Student: Which surface of the target, a PilZ domain-containing protein from unclassified Candidatus Omnitrophota, does this nanobody cover?

Target: MIERRKNIRAKKNIPLKLADTAFDIITETVDISSSGVYCRVTRNLVPMSKIEVVLLIPGKDASSPTRKIRCKGVVVRTEPAIIKYADKAHYNIAIFFTDISKKDQKIAEDYVASGNLDPAEIQISQ

Starting nanobody: QVQLVESGGGLVQAGGSLRLSCAASGFTSDILIMAWYRQAPGKEREWVAAISISEPATRYADSVKGRFTISRDNAKNTVYLQMNSLKPEDTAVYYCNVIADRRRANFNEYWGQGTQVTVSA

Modelled complex:
Amino acid sequence: MIERRKNIRAKKNIPLKLADTAFDIITETVDISSSGVYCRVTRNLVPMSKIEVVLLIPGKDASSPTRKIRCKGVVVRTEPAIIKYADKAHYNIAIFFTDISKKDQKIAEDYVASGNLDPAEIQISQ
Amino acid sequence: QVQLVESGGGLVQAGGSLRLSCAASGFTSDILIMAWYRQAPGKEREWVAAISISEPATRYADSVKGRFTISRDNAKNTVYLQMNSLKPEDTAVYYCNVIADRRRANFNEYWGQGTQVTVSA
């Protein structure tokens, strides 16, 4: 049996599109892993909702192109979110990827792993 | 340690009923969705029914609507699949599936070993 790797999570704001036949939502992730995303929207997406997911993953460096992940997802949790000074209700939405290619899952996995890389790389600029 | 224990499979005549159970234990994370899948010989595994835990909702594959009912014991992490009006086409290994989340977007997926359901003509 192949060992199931524990999901690594990154707190990253990645461009995210959520869609079905009734809506298109453009937003950002709050968290991302190889298995799913957490985001905030102004539409109450109920658990078990099936949606199309598009993520725009930045390239590793300035010479690398942005990579697009397109897959299916299912809403697995919805919670009201408190947003200061908001004029609309907000919802925190957890989405599990249900139909993602191995290639695209690897892209997400590598991105998340690099996002947890060495804070010293940032500190070197000081 | 995580365990999914399935039970309730067996041999039944067409038109009969069975009730499957899946008991989930050992989870240290939030269980979000519990589902049933099935796989007939020579076919791909297909989704049958699912129930969400935090905002209870059920969904069914079209092929089983009106005949199967998924339910949950709210006091336990146990899900049931009541299968009525069984047809030979329902013959398959039925698998329990759990999606759990420790904290936002950090999901784990778990599968049971399956329980055989055989519906004779």
């Amino acid at each position: 049996m192949i060992e199931r790797r524990k999901n690594i999570r990154a707190k990253k704001n990645i461009p995210l599109k959520l869609a079905d036949t009734a809506f298109d939502i453009i937003t950002e992730t709050v968290d991302i892993s190889s298995s799913g995303v957490y985001c905030r929207v102004t539409r109450n997406l109920v658990p078990m909702s099936k949606i199309e997911v598009v993520l725009l993953i930045p390239g590793k460096d300035a010479s690398s192109p942005t990579r697009k992940i397109r897959c299916k997802g299912v809403v697995v949790r919805t919670e009201p979110a408190i947003i200061k000074y908001a004029d609309k209700a907000h919802y925190n939405i957890a989405i599990f990827f249900t139909d993602i290619s191995k290639k695209d899952q690897k892209i997400a996995e590598d991105y998340v792993a690099s996002g947890n890389l060495d804070p010293a790389e940032i500190q070197i600029s000081q | 340690q995580v365990q999914l224990v399935e039970s309730g499979g067996g041999l039944v005549q067409a038109g009969g009923s069975l009730r499957l159970s899946c008991a989930a234990s050992g989870f240290t994370s939030d269980i979000l969705i519990m589902a049933w899948y099935r796989q007939a010989p020579g076919k791909e595994r297909e989704w049958v029914a699912a129930i969400s835990i935090s905002e209870p909702a059920t969904r069914y594959a079209d092929s089983v609507k009106g005949r199967f009912t998924i339910s949950r014991d709210n006091a336990k992490n146990t899900v049931y699949l009541q299968m009525n009006s069984l047809k030979p086409e329902d013959t398959a290994v039925y698998y329990c599936n759990v999606i759990a989340d420790r904290r936002r977007a950090n999901f784990n997926e778990y599968w049971g070993q399956g329980t055989q359901v055989t519906v004779s003509a």

Tutor: It covers a largely hydrophobic face of strands, including target Met48, Val76 and Phe96, bordered by Asn7, Arg9, Asp31 and Arg77. Numbering is sequential along each chain, not by an antibody scheme. All structures and outcomes here are computed, not measured in an assay.

Student: Binder Ala105 touches target Asp31, Val37 and Tyr38, and its backbone hydrogen-bonds to Ser33. What happens to affinity with Ala105→Gly?

Tutor: Predicted affinity falls sharply, and no reliable binding pose emerges. Losing the methyl probably removes packing and loosens CDR3.

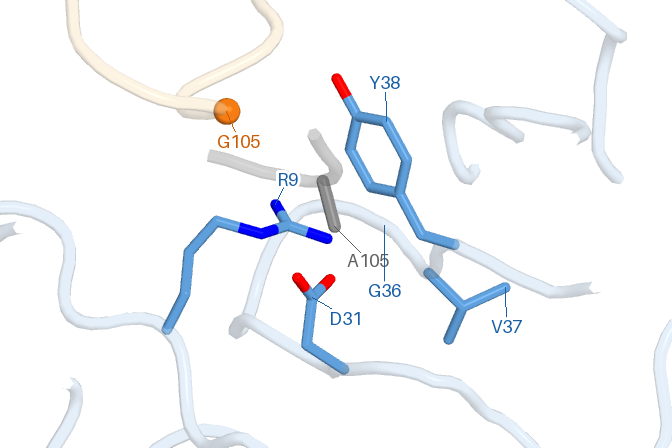
Ala105→Gly near target Asp31, Val37 and Tyr38, with the old side chain gray, the new residue orange and the target blue. Dashes in these pictures mark polar contacts in a single prediction; the discussion ignores those that don't recur across predictions.

Student: Binder Ile51 grazes target Met48. Does Ile51→Leu weaken or strengthen the grip?

Tutor: Neither, the modelled grip is essentially unchanged. Leucine also grazes Met48, so branching seems unimportant here.

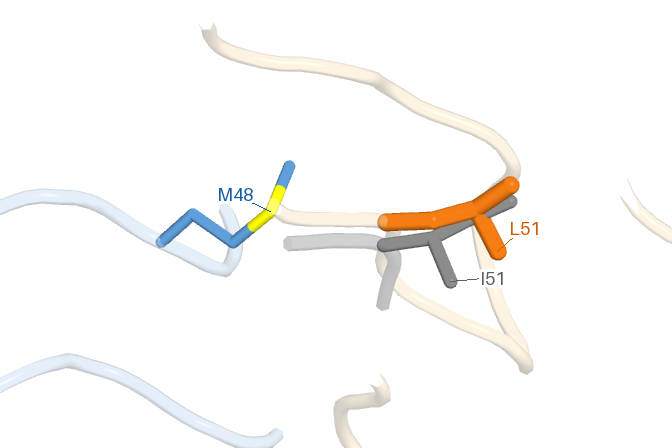
Ile51→Leu beside target Met48.

Student: Binder Arg104 salt-bridges target Asp31, while binder Phe107 covers the patch around target Val76, Ala94 and Phe96. Is Arg104→Lys/Phe107→Leu a gain-of-binding mutant?

Tutor: No, predicted binding is neutral, so the parent stays. Lysine touches Asp31 without the bridge. Leucine covers less but keeps Val76 and Phe96, and new contacts elsewhere may compensate.

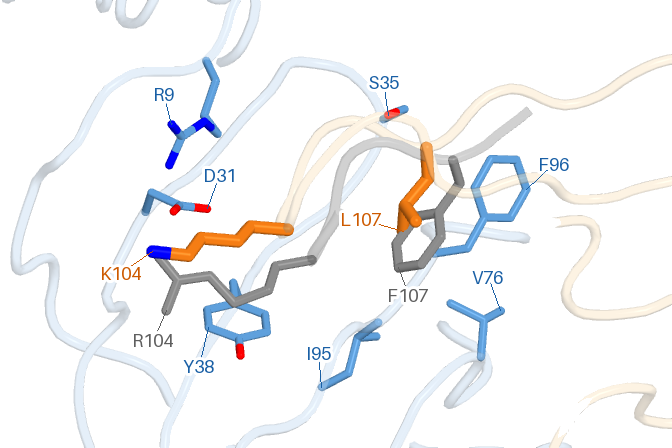
Arg104→Lys/Phe107→Leu with target Arg9, Asp31, Val76 and Phe96.

Student: Binder Asn106, in CDR3, rests against target Asn7. How does affinity respond to Asn106→Ile?

Tutor: Computed affinity rises, and this mutant becomes the parent. Isoleucine reaches target Ile8 and Arg9 as well as Asn7, probably burying more nonpolar surface.

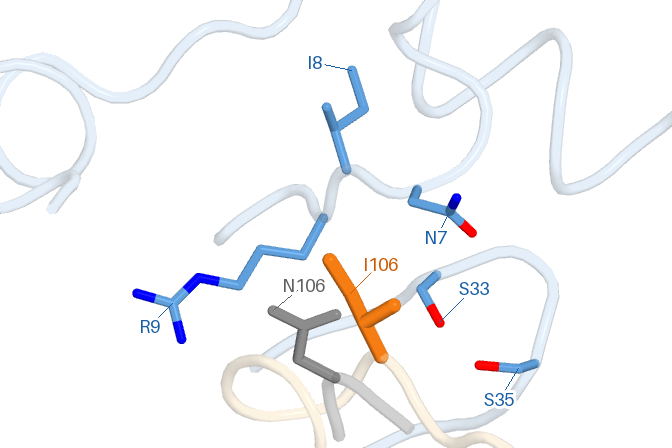
Asn106→Ile with target Asn7, Ile8 and Arg9.

Student: In CDR1, binder Leu32 leans on target Val76. Does Leu32→Asp loosen or tighten the hold?

Tutor: It loosens the predicted hold. Aspartate still touches Val76 and salt-bridges target Arg77, but binder Asp30 loses its own bridge there. The change seems merely to trade bridges while putting charge against a hydrophobic residue.

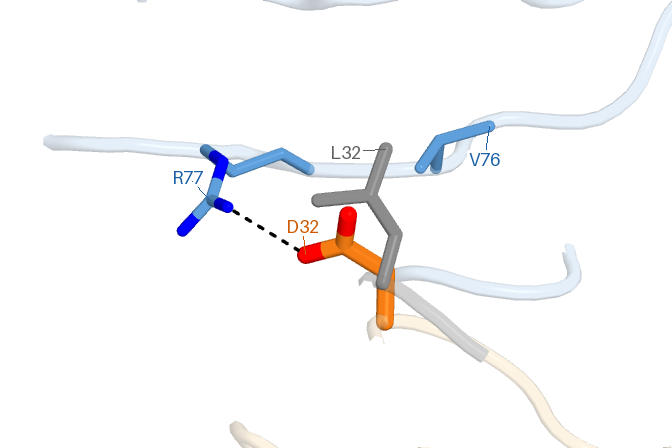
Leu32→Asp with target Val76 and Arg77.

Student: Binder Leu32 meets target Val76, and binder Arg102 meets target Asn7. Does Leu32→Val/Arg102→Pro gain binding?

Tutor: No, it is predicted to lose heavily, with no dependable pose. Valine may fall short of Val76, or proline may distort CDR3.

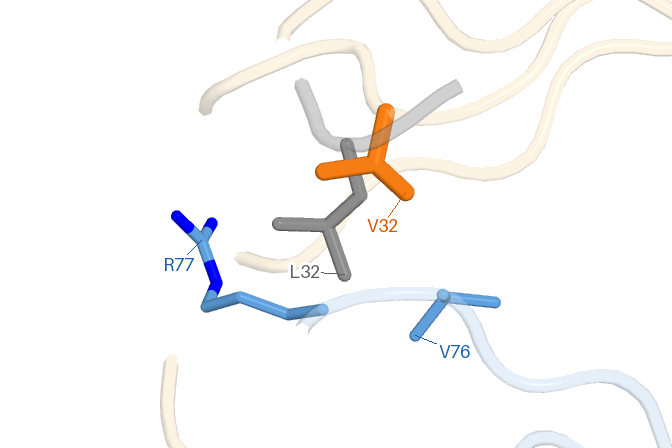
Leu32→Val with target Val76 and Arg77.

Student: Binder Ala57 brushes target Met48, and binder Arg103 has no lasting contact. What does Ala57→Gly/Arg103→Met do to affinity?

Tutor: Expected affinity holds steady, and the parent stays. Glycine brushes Met48 and methionine just reaches target Arg9, apparently too lightly to matter.

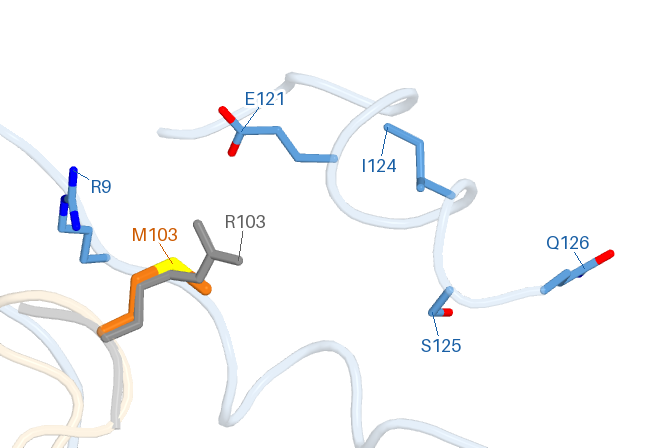
Arg103→Met with target Arg9, Glu121 and Ile124.

Student: With binder Ile51 skimming target Met48 and binder Arg103 unengaged, does Ile51→Asp/Arg103→Gln weaken or strengthen the grip?

Tutor: It strengthens the modelled grip, and both changes carry forward. Aspartate has no stable contact and glutamine only skims target Arg9, so their contacts don't explain it. The binder may settle differently: its Trp47 gains target Met48 and its Ser54 hydrogen-bonds to the backbone of target Thr78, although salt bridges to target Arg77 disappear.

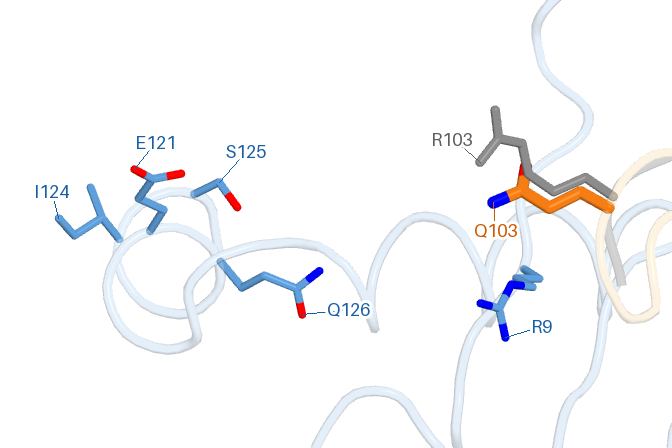
Arg103→Gln with target Arg9, Glu121 and Ile124.

Student: Binder Leu32 now touches target Val76 and Arg77, and binder Ser54 touches Arg77 and Thr78. Should Leu32→Trp/Ser54→Asn count as a gain in binding?

Tutor: No, computed binding drops greatly. Neither new residue keeps steady contact, and the Thr78 hydrogen bond goes. Either larger side chain may fit poorly.

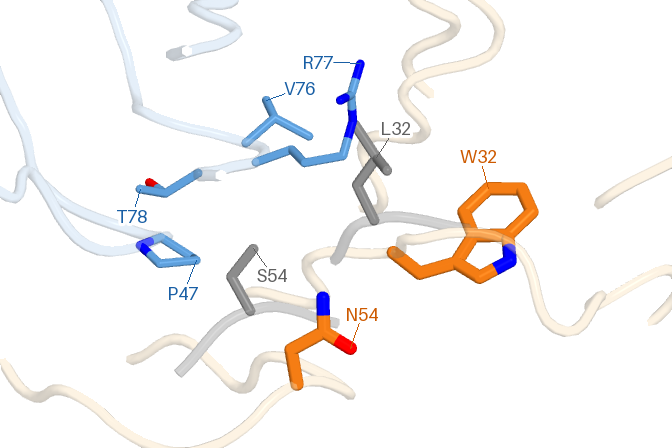
Leu32→Trp/Ser54→Asn with target Val76, Arg77 and Thr78.

Student: Binder Leu32 has those same partners, and binder Arg102 grazes target Asn7. What happens to affinity with Leu32→Phe/Arg102→Leu?

Tutor: Predicted affinity falls steeply. Both positions keep their partners, leaving the cause unclear. Binder Trp47 and Ala50 lose target Met48 as other contacts rearrange, which may reflect an unfavorable shift.

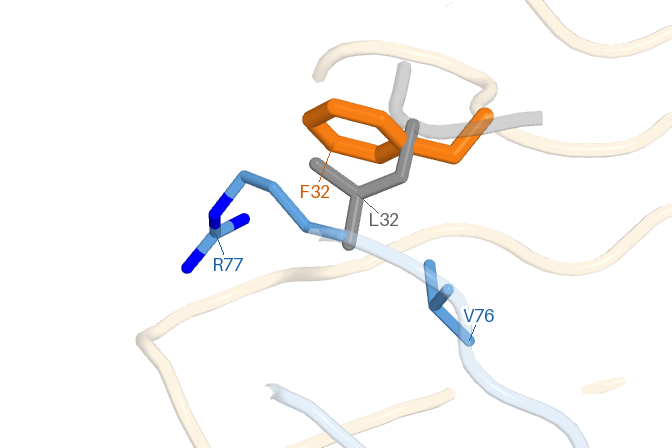
Leu32→Phe with target Val76 and Arg77.

Student: Binder Ile33 contacts target Met48 and Val76, and binder Phe107 sits on the patch around target Phe96. Does Ile33→Tyr/Phe107→His loosen or tighten the hold?

Tutor: It greatly loosens the expected hold, leaving no trustworthy pose. Tyrosine may crowd its site, or histidine may be too polar for the patch.

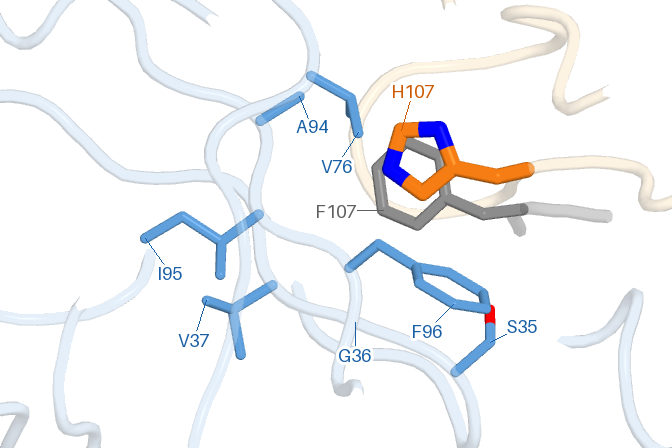
Phe107→His with target Val76, Ala94 and Phe96.

Student: Binder Ile33 and Ile99 share target Val76, and touch target Met48 and Phe96 respectively. Is Ile33→Leu/Ile99→Ser a gain-of-binding mutant?

Tutor: No, the predicted loss is large, and the pose is uncertain. Serine probably gives up hydrophobic packing, though leucine's different shape could contribute.

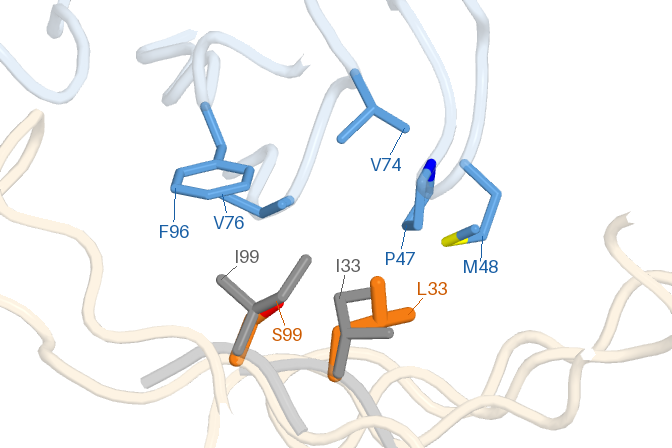
Ile33→Leu/Ile99→Ser laid onto the parent's pose, with target Met48, Val76 and Phe96.

Student: Binder Ser52, in CDR2, lies against target Pro47. How does affinity respond to Ser52→Phe?

Tutor: Computed affinity plunges, and no convincing complex forms. The ring probably lacks room where serine fits.

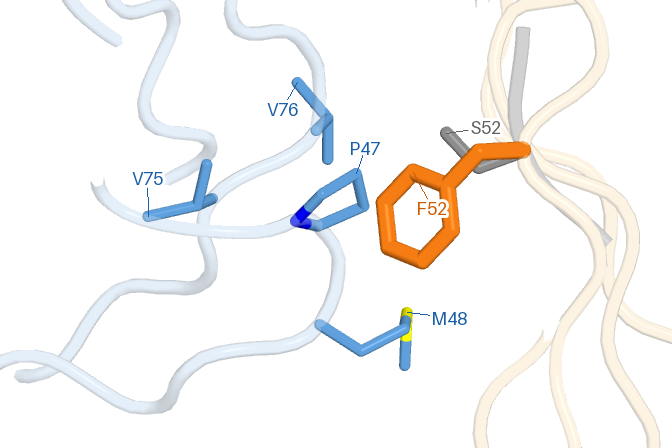
Ser52→Phe laid onto the parent's pose, with target Pro47 and Met48.

Student: Binder Asp101 hydrogen-bonds to target Tyr38, while binder Asn108 has no regular partner. Does Asp101→Glu/Asn108→Arg weaken or strengthen the grip?

Tutor: It strengthens the predicted grip and becomes the parent. Glutamate trades Tyr38 for a salt bridge with target Arg77, and arginine hydrogen-bonds to target Asn7. Longer reach plausibly helps, but neither change can be credited alone.

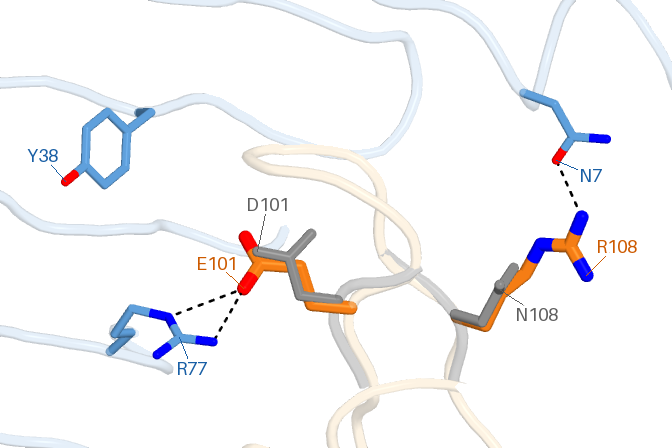
Asp101→Glu/Asn108→Arg with target Asn7, Tyr38 and Arg77.

Student: Binder Asp30 now only brushes target Arg77, and binder Phe107 still covers target Val76 and Phe96. Does Asp30→Gly/Phe107→Arg gain binding?

Tutor: No, modelled binding is far weaker, without a credible pose. Burying a charge in that hydrophobic patch is the likelier cause, though glycine may also loosen CDR1.

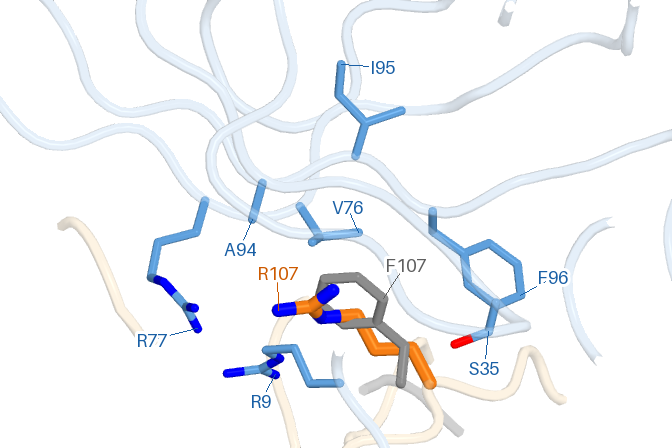
Phe107→Arg with target Val76, Ala94 and Phe96.

Student: Binder Asp30 brushes target Arg77, and binder Ala105 nestles against target Asp31 and Val37. What does Asp30→Trp/Ala105→Ser do to affinity?

Tutor: Predicted affinity falls. Tryptophan finds no steady partner, while serine adds hydrogen bonds to target Asp31 and the Tyr38 backbone. These may not repay stripping water from the hydroxyl, or tryptophan may be responsible.

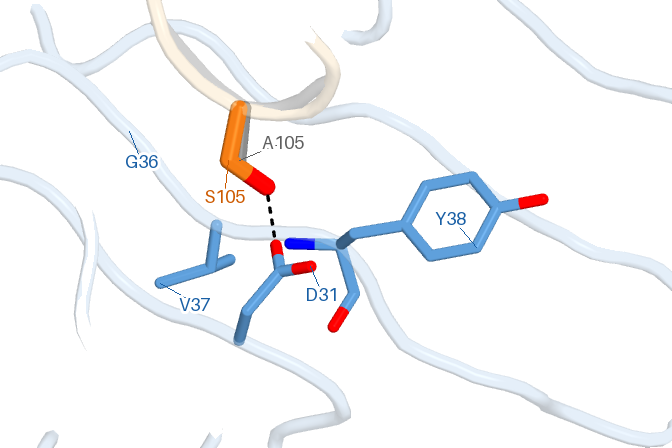
Ala105→Ser with target Asp31, Val37 and Tyr38.

Student: Which design comes out best overall?

Tutor: The one carrying Ile51→Asp/Asp101→Glu/Arg103→Gln/Asn106→Ile/Asn108→Arg. It is predicted to bind far better than the start, with a confidently modelled interface.

Its sequence: QVQLVESGGGLVQAGGSLRLSCAASGFTSDILIMAWYRQAPGKEREWVAADSISEPATRYADSVKGRFTISRDNAKNTVYLQMNSLKPEDTAVYYCNVIAERQRAIFREYWGQGTQVTVSA

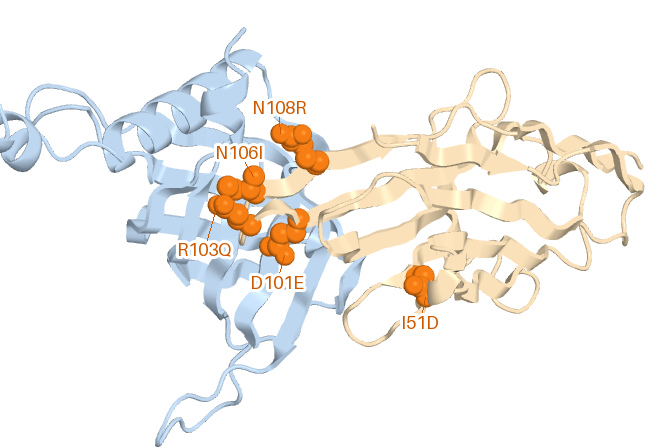
The whole final complex, with the target pale blue, the binder pale orange and side chains that differ from the start as orange spheres.

Student: What does this target want from a binder?

Tutor: The predictions favor a hydrophobic center, with binder Leu32, Ile33, Ile99 and Phe107 over target Met48, Val76 and Phe96. Leucine appears tolerable at binder position 107. Binder Ile106 extends the packing to target Ile8 and Arg9, and is the only gain traced to a single change.

Around the rim, they favor polar partners: binder Glu101 for target Arg77, Arg108 for target Asn7 and Ser54 for target Thr78. Binder Ser52 and Ala105 suit spots where the chains seem to lie close.

They disfavor aspartate at binder position 32, a bulky ring at 52 and glycine at 105. Less certainly, because the changes come in pairs, they also disfavor aromatics at 32 and polar or charged side chains at 99 and 107.